The target was the YjbR protein: MAVDAARVREMALALPEASEAPHVDRRAFRTPRKIFATLGPSGLDLNLMFDPDLRDFYCEQVPDAFAPVPGGWGRMGATRCDLTLVDAATLASALQAAHRLAAPKAKSKPKRRTASESES

The starting binder was a nanobody, numbered sequentially along its chain: QWQLVESGGGLVQAGGSLRLSCTASGFTVSSASMGWYRQTAGNEREWVAFILSSNFLIYADSVKGRFTISRDNAKNTVYLQMNSLKPEDTAVYYCAARKKSRGRLLLYWGQGTPVTVSS

Structure prediction before any mutation:
């Protein structure tokens, strides 16, 4: 089931500290630190600012809807989502992942520690 | 030879909790992307939660906020803490590991551990 541009905007702007701005011919969604997604001018595709691990994960799990952006951006992790083929739940997961990569860091390093003394 | 052994499945009432464990042998869990899939009768396996080799956590939307994946490097074990369980969480849960080898991604599976959530 497809996701239209209005729904994408709603999902992206619901994420913490998210805002939107023009970006060339696309509409960018960003945190104070950086852009996490851009919506294509036709409203039919969304670029997600993933790293290579996230790119590989979504392209493997939902190959009909996700593909690497061509060229160097794709090699660094940028991933294109076909909004006519993705369902809302999958897109919500992908936007949250891209947003987490773009969120301001709490400290200079790792997220959490484990209960004993290692990470959690 | 990579092996994955799951445990912790069982029968639980709706609203309850279970913790699944996956102990790896033949590799270090911190060096791979590890996660969980589940499969209901007559359906394809679906991903549930992953901890990537970068330590990035990914959850399926249907379990976010209720399930937590974690990794204990000292025990070479990955856990799935499942809270607020619903009858629709009933499935066989499979531990999985993603191995990157020579530009190929290979997915390895455990044998599965059944989880039944009764209403």
């Amino acid at each position: 089931m497809a996701v239209d541009a209005a729904r994408v905007r709603e999902m992206a702007l619901a994420l913490p500290e998210a805002s939107e701005a023009p970006h060339v011919d696309r509409r960018a969604f960003r945190t104070p630190r950086k852009i996490f997604a851009t919506l294509g001018p036709s409203g039919l595709d969304l670029n997600l600012m993933f790293d290579p691990d996230l790119r590989d994960f979504y392209c493997e799990q939902v190959p009909d809807a996700f593909a690497p952006v061509p060229g160097g951006w794709g090699r660094m992790g940028a991933t294109r989502c076909d909004l006519t083929l993705v369902d809302a739940a999958t897109l919500a997961s992908a936007l949250q992942a891209a947003h987490r990569l773009a969120a301001p860091k709490a400290k200079s390093k790792p997220k959490r520690r484990t209960a004993s003394e290692s990470e959690s | 030879q990579w092996q994955l052994v799951e445990s912790g499945g069982g029968l639980v009432q709706a609203g309850g909790s279970l913790r699944l464990s996956c102990t790896a042998s033949g590799f270090t869990v911190s060096s791979a992307s590890m996660g969980w899939y589940r499969q209901t009768a007559g359906n394809e396996r679906e991903w549930v939660a992953f901890i990537l080799s970068s330590n990035f956590l990914i959850y399926a939307d249907s379990v976010k906020g209720r399930f937590t994946i974690s990794r204990d490097n000292a025990k070479n074990t990955v856990y799935l803490q499942m809270n607020s369980l619903k009858p629709e969480d009933t499935a066989v849960y499979y531990c999985a590991a993603r191995k990157k080898s020579r530009g190929r991604l290979l997915l390895y599976w455990g044998q599965g551990t059944p989880v039944t959530v009764s209403s």

Nothing was measured at the bench; all structures and effects on binding were computed predictions.

The variant with glutamate in place of Leu57 and serine in place of Leu107 was predicted to bind better than the starting binder. Binder position 57, in CDR2, kept its backbone hydrogen bond to target Arg100, while position 107, in CDR3, made no lasting contact before or after. An acid near that arginine may have helped, but the binder also shifted on the target, and neither mutation was tested alone. This variant became the parent sequence.

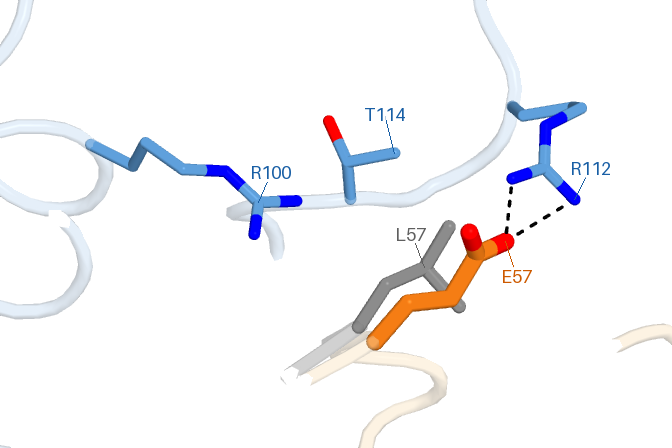
Glutamate (orange) in place of binder Leu57 (gray), with target Arg100, Arg112 and Thr114 in blue. Each close-up shows one of several predicted models, with close polar atoms joined by dashes; some don't hold up in repeat predictions, and the text doesn't count them.

With glycine in place of Ser54 and tyrosine in place of Phe56, binding was expected to fall far below that of the parent sequence. In CDR2, Ser54 had hydrogen-bonded to target Asp53, and Phe56 had rested against target Leu54, Ala97, Arg100 and Leu101. The variant could not be placed reliably, so its contacts were unknown. Losing the serine hydroxyl, loosening the loop or adding a hydroxyl to the ring could each have contributed.

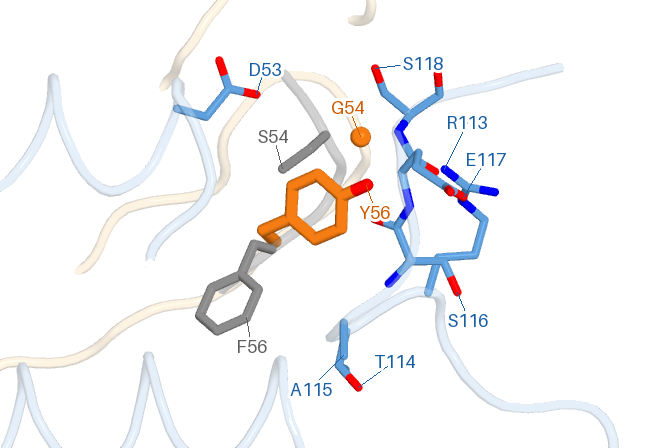
Glycine in place of Ser54 and tyrosine in place of Phe56, overlaid on the parent pose, with target Asp53 and Arg113 through Ser118.

Consider asparagine in place of Leu52. It hurt predicted binding severely. This CDR2 leucine had lain against target Asp53 and Leu54, and without it no dependable binding arrangement emerged. Asparagine is similar in size but polar, which suggested that the site needed a nonpolar surface.

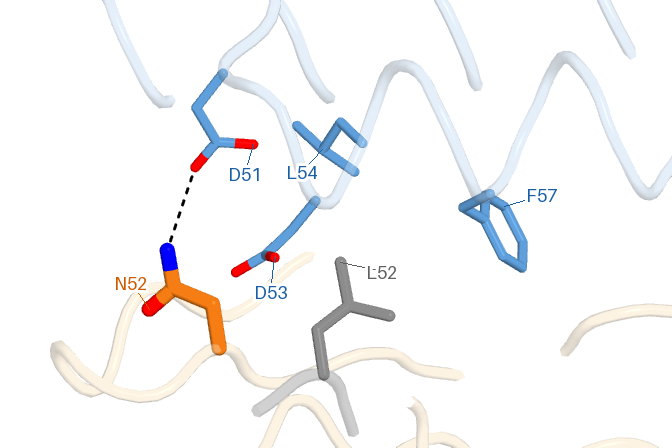
Asparagine in place of Leu52, with target Asp51, Asp53, Leu54 and Phe57.

The variant with aspartate in place of Ser53 and arginine in place of Ser107 was predicted to lower affinity. Binder Ser53 had only grazed target Asp53, and the mutation put two negative charges close together. Binder Arg107 gained just a marginal contact with target Glu60. Repulsion between the aspartates was the likelier cause, though it was not isolated.

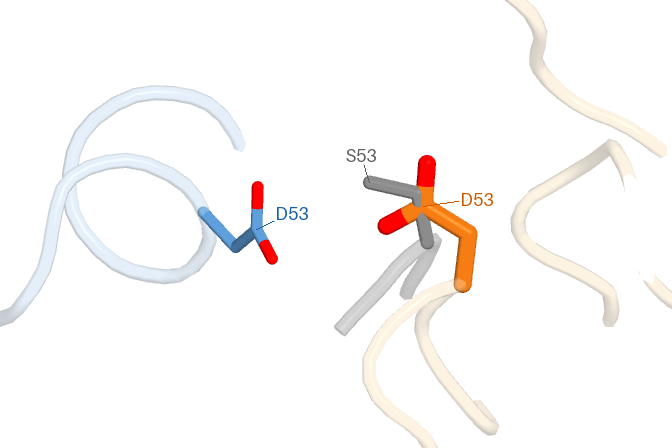
Aspartate in place of binder Ser53, with target Asp53.

With valine in place of Leu52 and leucine in place of Asn55, modelled recognition of the target was far poorer than in the parent sequence. No reliable complex emerged. The shorter valine may have failed to reach target Asp53 and Leu54 as leucine had. Binder Asn55 had made no stable contact, but replacing it could have disturbed CDR2.

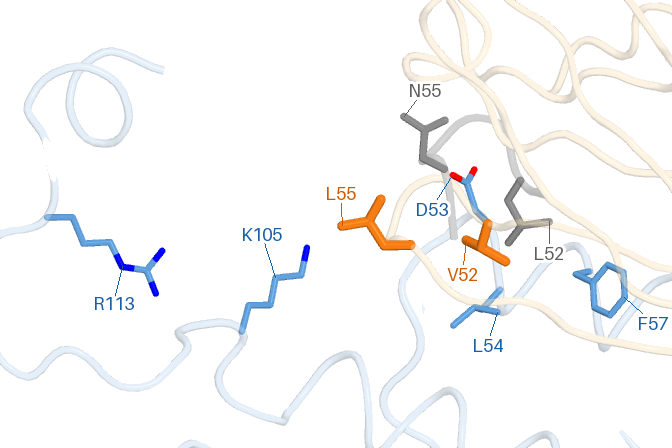
Valine in place of Leu52 and leucine in place of Asn55, with target Asp53, Leu54, Phe57, Lys105 and Arg113.

The variant with leucine in place of both Phe50 and Asn55 was predicted to bind much worse. Binder Phe50, in CDR2, had met the ring of target Phe57, and the variant had no trustworthy placement. Losing that aromatic pairing was a plausible cause, but this variant shared Leu55 with the previous one, so the blame could not be assigned.

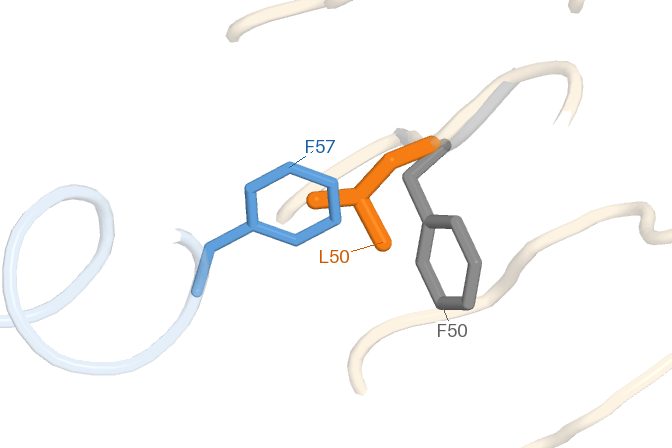
Leucine in place of Phe50, overlaid on the parent pose, with target Phe57.

Once glutamine stood in place of Phe56 and threonine in place of Glu57, binding was expected to stay about level. Binder Gln56 still touched target Leu54 and traded the ring's other contacts for a hydrogen bond to target Asp51. Binder Thr57 kept the backbone bond to target Arg100, and binder Ile58 gained contact with target Tyr58. The gains may have offset the losses; the parent sequence was retained.

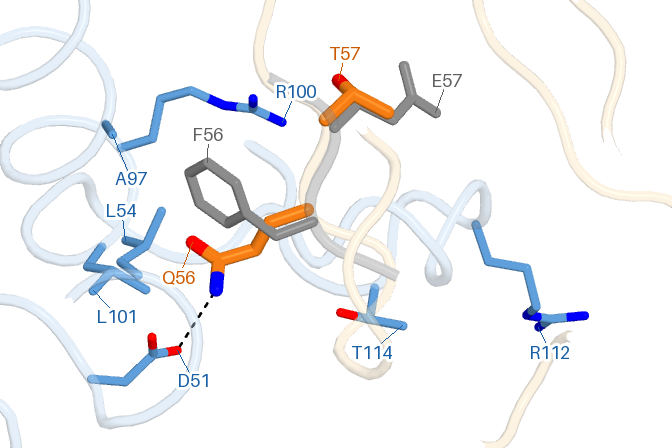
Glutamine in place of Phe56 and threonine in place of Glu57, with target residues including Asp51, Leu54 and Arg100.

Take phenylalanine in place of Leu52 together with threonine in place of Ser53. The pair helped predicted binding. Binder Phe52 kept the contacts with target Asp53 and Leu54 and also reached target Phe57, whereas Thr53, like the serine, only brushed target Asp53. The larger ring's extra packing seemed the likelier explanation, and both mutations entered the parent sequence.

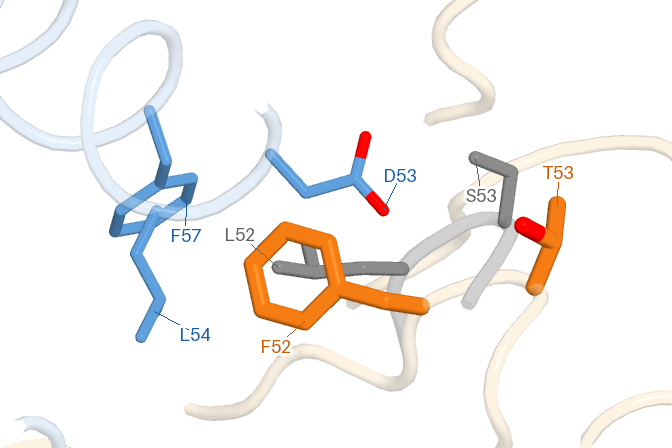
Phenylalanine in place of Leu52 and threonine in place of Ser53, with target Asp53, Leu54 and Phe57.

Histidine in place of Tyr59, combined with alanine in place of Arg98, was computed to be affinity-lowering. Either side chain at binder position 59 skimmed target Ser93. In CDR3, however, Arg98 had formed a salt bridge with target Glu60, and the short, uncharged alanine held no contact. The missing bridge probably explained the decline.

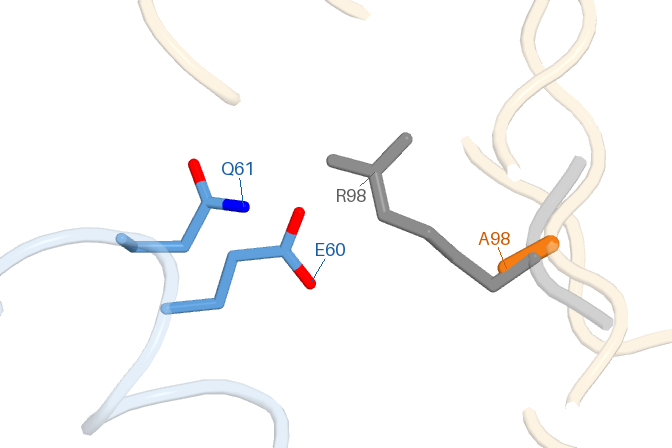
Alanine in place of Arg98, with target Glu60 and Gln61.

In the variant with tyrosine in place of Phe56 and leucine in place of Ser101, predicted recognition was poorer. Binder position 101 stayed off the target, while Tyr56 kept the old ring's contacts except that with target Leu101. Binder Thr53 gained a hydrogen bond to target Asp53, but binder Tyr37 and Trp47 lost their packing against target Gln61 and Ser93, respectively, and the backbone bond to target Arg100 disappeared. The added hydroxyl may have unsettled the wider interface.

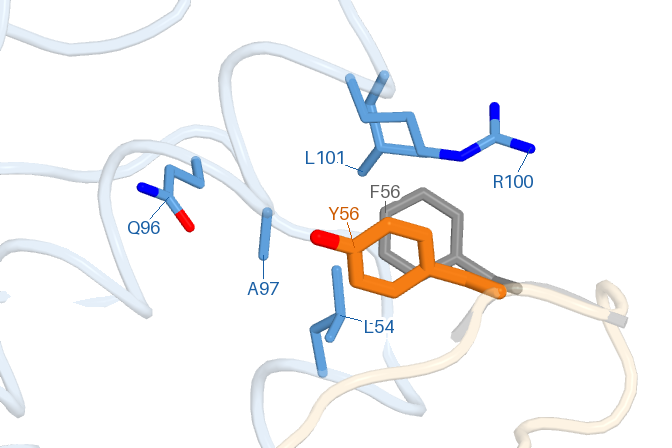
Tyrosine in place of Phe56, with target Leu54, Gln96, Ala97, Arg100 and Leu101.

The variant with leucine in place of Phe56 and valine in place of Lys100 was predicted to bind worse. Binder Leu56 no longer reached target Ala97, and binder Ile58 came away from target Leu54, although binder Thr53 gained a hydrogen bond to target Asp53. In CDR3, valine removed both a salt bridge to target Asp56 and an unfavorable approach to target Arg55. Either thinner packing or the lost bridge could have been responsible.

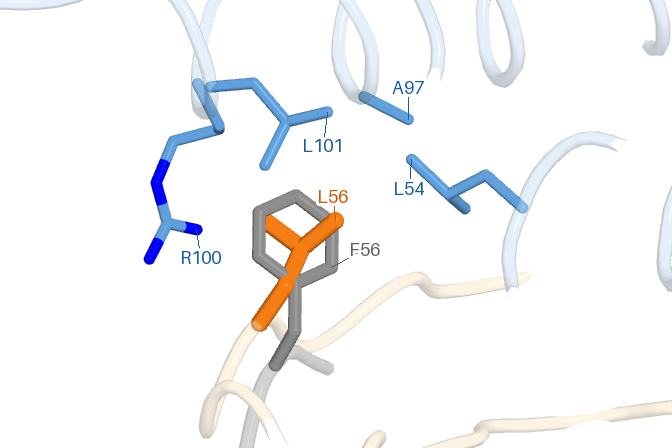
Leucine in place of Phe56, with target Leu54, Ala97, Arg100 and Leu101.

With aspartate in place of Glu57, binding was expected to increase. Binder Asp57 preserved the backbone hydrogen bond to target Arg100 and added a salt bridge to the same residue. Both acids carry the same charge, so the shorter side chain apparently positioned its carboxylate better. This mutation was carried into the parent sequence.

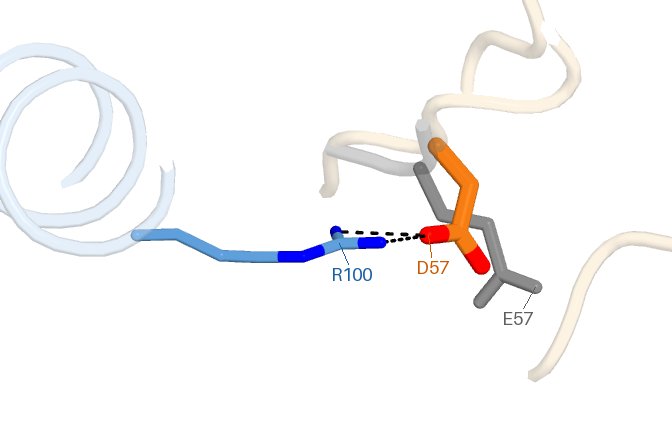
Aspartate in place of Glu57, with target Arg100.

Consider leucine in place of Phe52 alongside aspartate in place of Asn55. Together they hurt predicted binding. Binder Leu52 still met target Asp53 and Leu54 but lost target Phe57, while position 55 had no stable contact in either form. This supported the value of a ring at position 52, though an effect of the new charge could not be excluded.

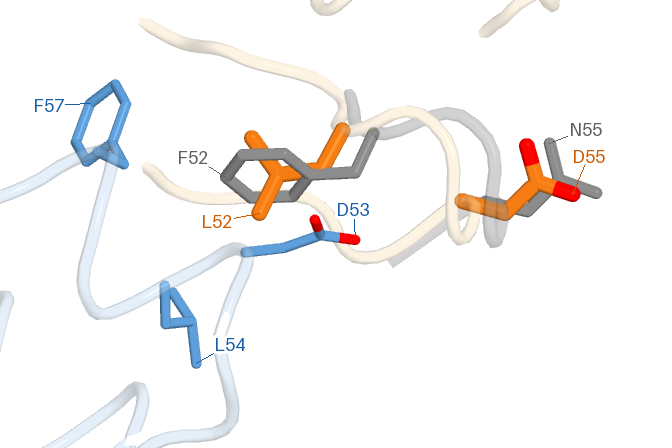
Leucine in place of Phe52 and aspartate in place of Asn55, with target Asp53, Leu54 and Phe57.

Valine in place of Ile58, with asparagine in place of Lys100, was computed to lower affinity sharply. Binder Ile58 had nestled against target Leu54 and Phe57, whereas binder Lys100 only grazed target Asp56 in this parent sequence. Trimming the isoleucine may have left a gap in the hydrophobic core, but no reliable structure of the double mutant was available to check this.

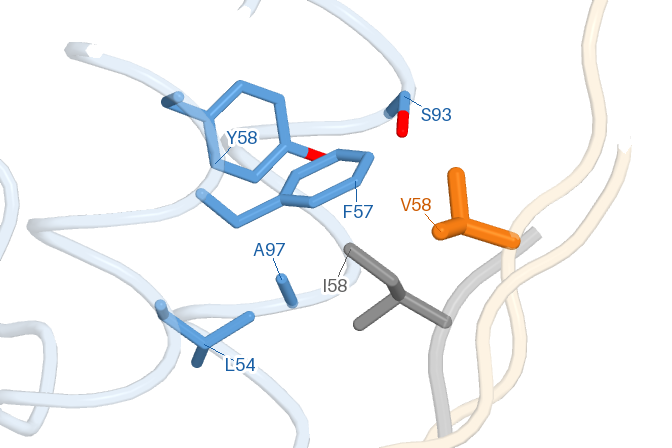
Valine in place of Ile58, with target Leu54, Phe57, Tyr58, Ser93 and Ala97.

With tyrosine in place of Phe56 as the only mutation, modelled recognition was far poorer. The phenylalanine had fitted against target Leu54, Ala97, Arg100 and Leu101, and the variant found no convincing placement. Here the loss traced to one added hydroxyl, which perhaps lacked room or a hydrogen-bond partner at the tip of the rigid ring.

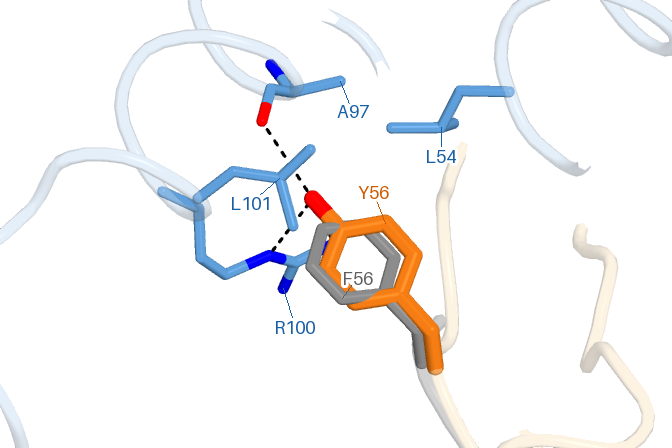
Tyrosine in place of Phe56, with target Leu54, Ala97, Arg100 and Leu101.

The variant with leucine in place of Phe52 and phenylalanine in place of Arg98 was predicted to bind far worse. This time binder Leu52 retained target Asp53, Leu54 and Phe57. Binder Phe98, however, exchanged the salt bridge to target Glu60 for a faint touch on target Gln61, and framework Tyr37 and Trp47 stopped packing against that glutamine. These changes pointed toward the loss of arginine without isolating it.

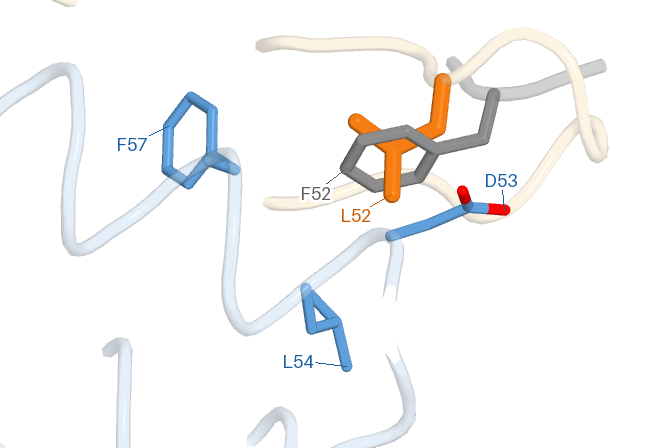
Leucine in place of Phe52, with target Asp53, Leu54 and Phe57.

Once isoleucine stood in place of Asp57, binding was expected to drop steeply. Both the salt bridge and the backbone hydrogen bond to target Arg100 vanished, leaving a glancing contact. Leucine and threonine had each supported that backbone bond, so neither hydrophobicity nor branching alone explained its loss. The missing charge probably accounted for part of the decline.

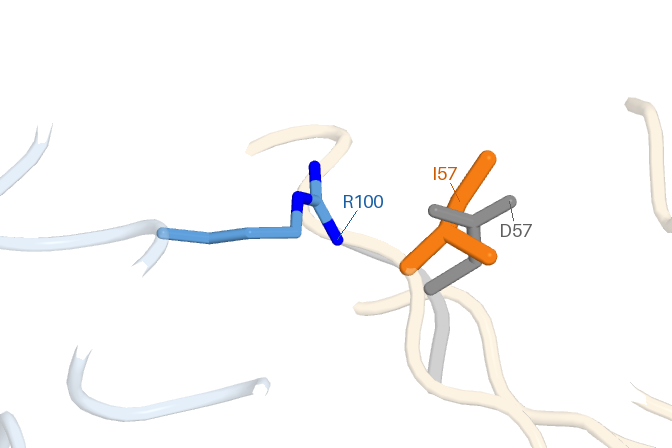
Isoleucine in place of Asp57, with target Arg100.

Take tryptophan in place of Phe56. It greatly weakened predicted binding, although the new ring still touched target Leu54, Ala97, Arg100 and Leu101. Binder Ile58 moved from target Leu54 to Tyr58, and framework Asp61 swapped packing against target Ala89 for a hydrogen bond to target Gln96. The bulkier ring may have pushed its neighbors into a poorer fit.

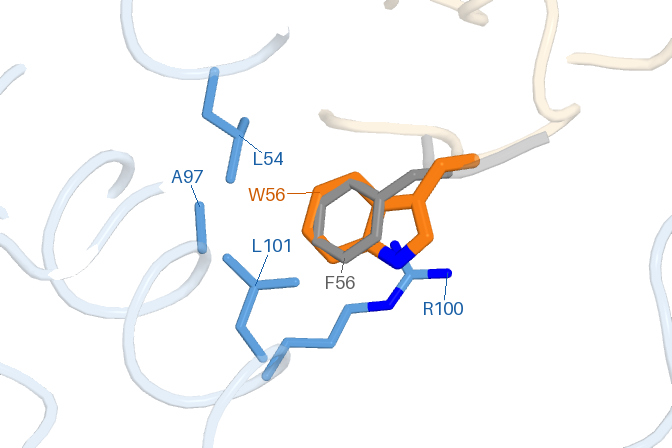
Tryptophan in place of Phe56, with target Leu54, Ala97, Arg100 and Leu101.

The best design carried Phe52, Thr53, Asp57 and Ser107, had a confidently modelled interface, and was predicted to bind far better than the starting binder: QWQLVESGGGLVQAGGSLRLSCTASGFTVSSASMGWYRQTAGNEREWVAFIFTSNFDIYADSVKGRFTISRDNAKNTVYLQMNSLKPEDTAVYYCAARKKSRGRLLSYWGQGTPVTVSS

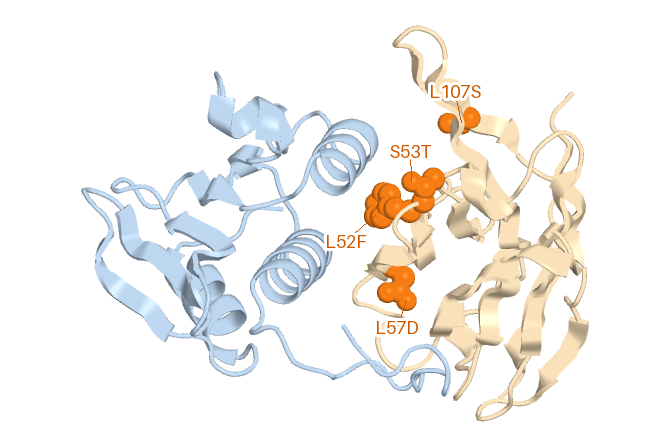
The final complex, with the target pale blue, the binder pale orange and side chains that differ from the start as orange spheres.

Overall, the predictions favored a closely fitted hydrophobic CDR2 flanked by salt bridges. Binder Phe50, Phe52 and Ile58 together covered the helical patch at target Leu54 and Phe57, and binder Phe56 extended the packing to target Ala97, Arg100 and Leu101. The favored charges were aspartate at binder position 57, facing target Arg100, and arginine at 98, facing target Glu60. Framework Tyr37, Trp47, Asp61 and Lys64 also made contacts but were never varied.

The predictions disfavored asparagine at binder position 52, tyrosine or tryptophan at 56, and isoleucine at 57. Polarity itself was not excluded at 56, since glutamine held level when it found a hydrogen bond and came with Thr57. Less certainly, because the mutations came in pairs, the predictions argued against smaller nonpolar side chains at binder positions 50, 52, 56 and 58, against removing Arg98, and against an acid at binder position 53 beside target Asp53.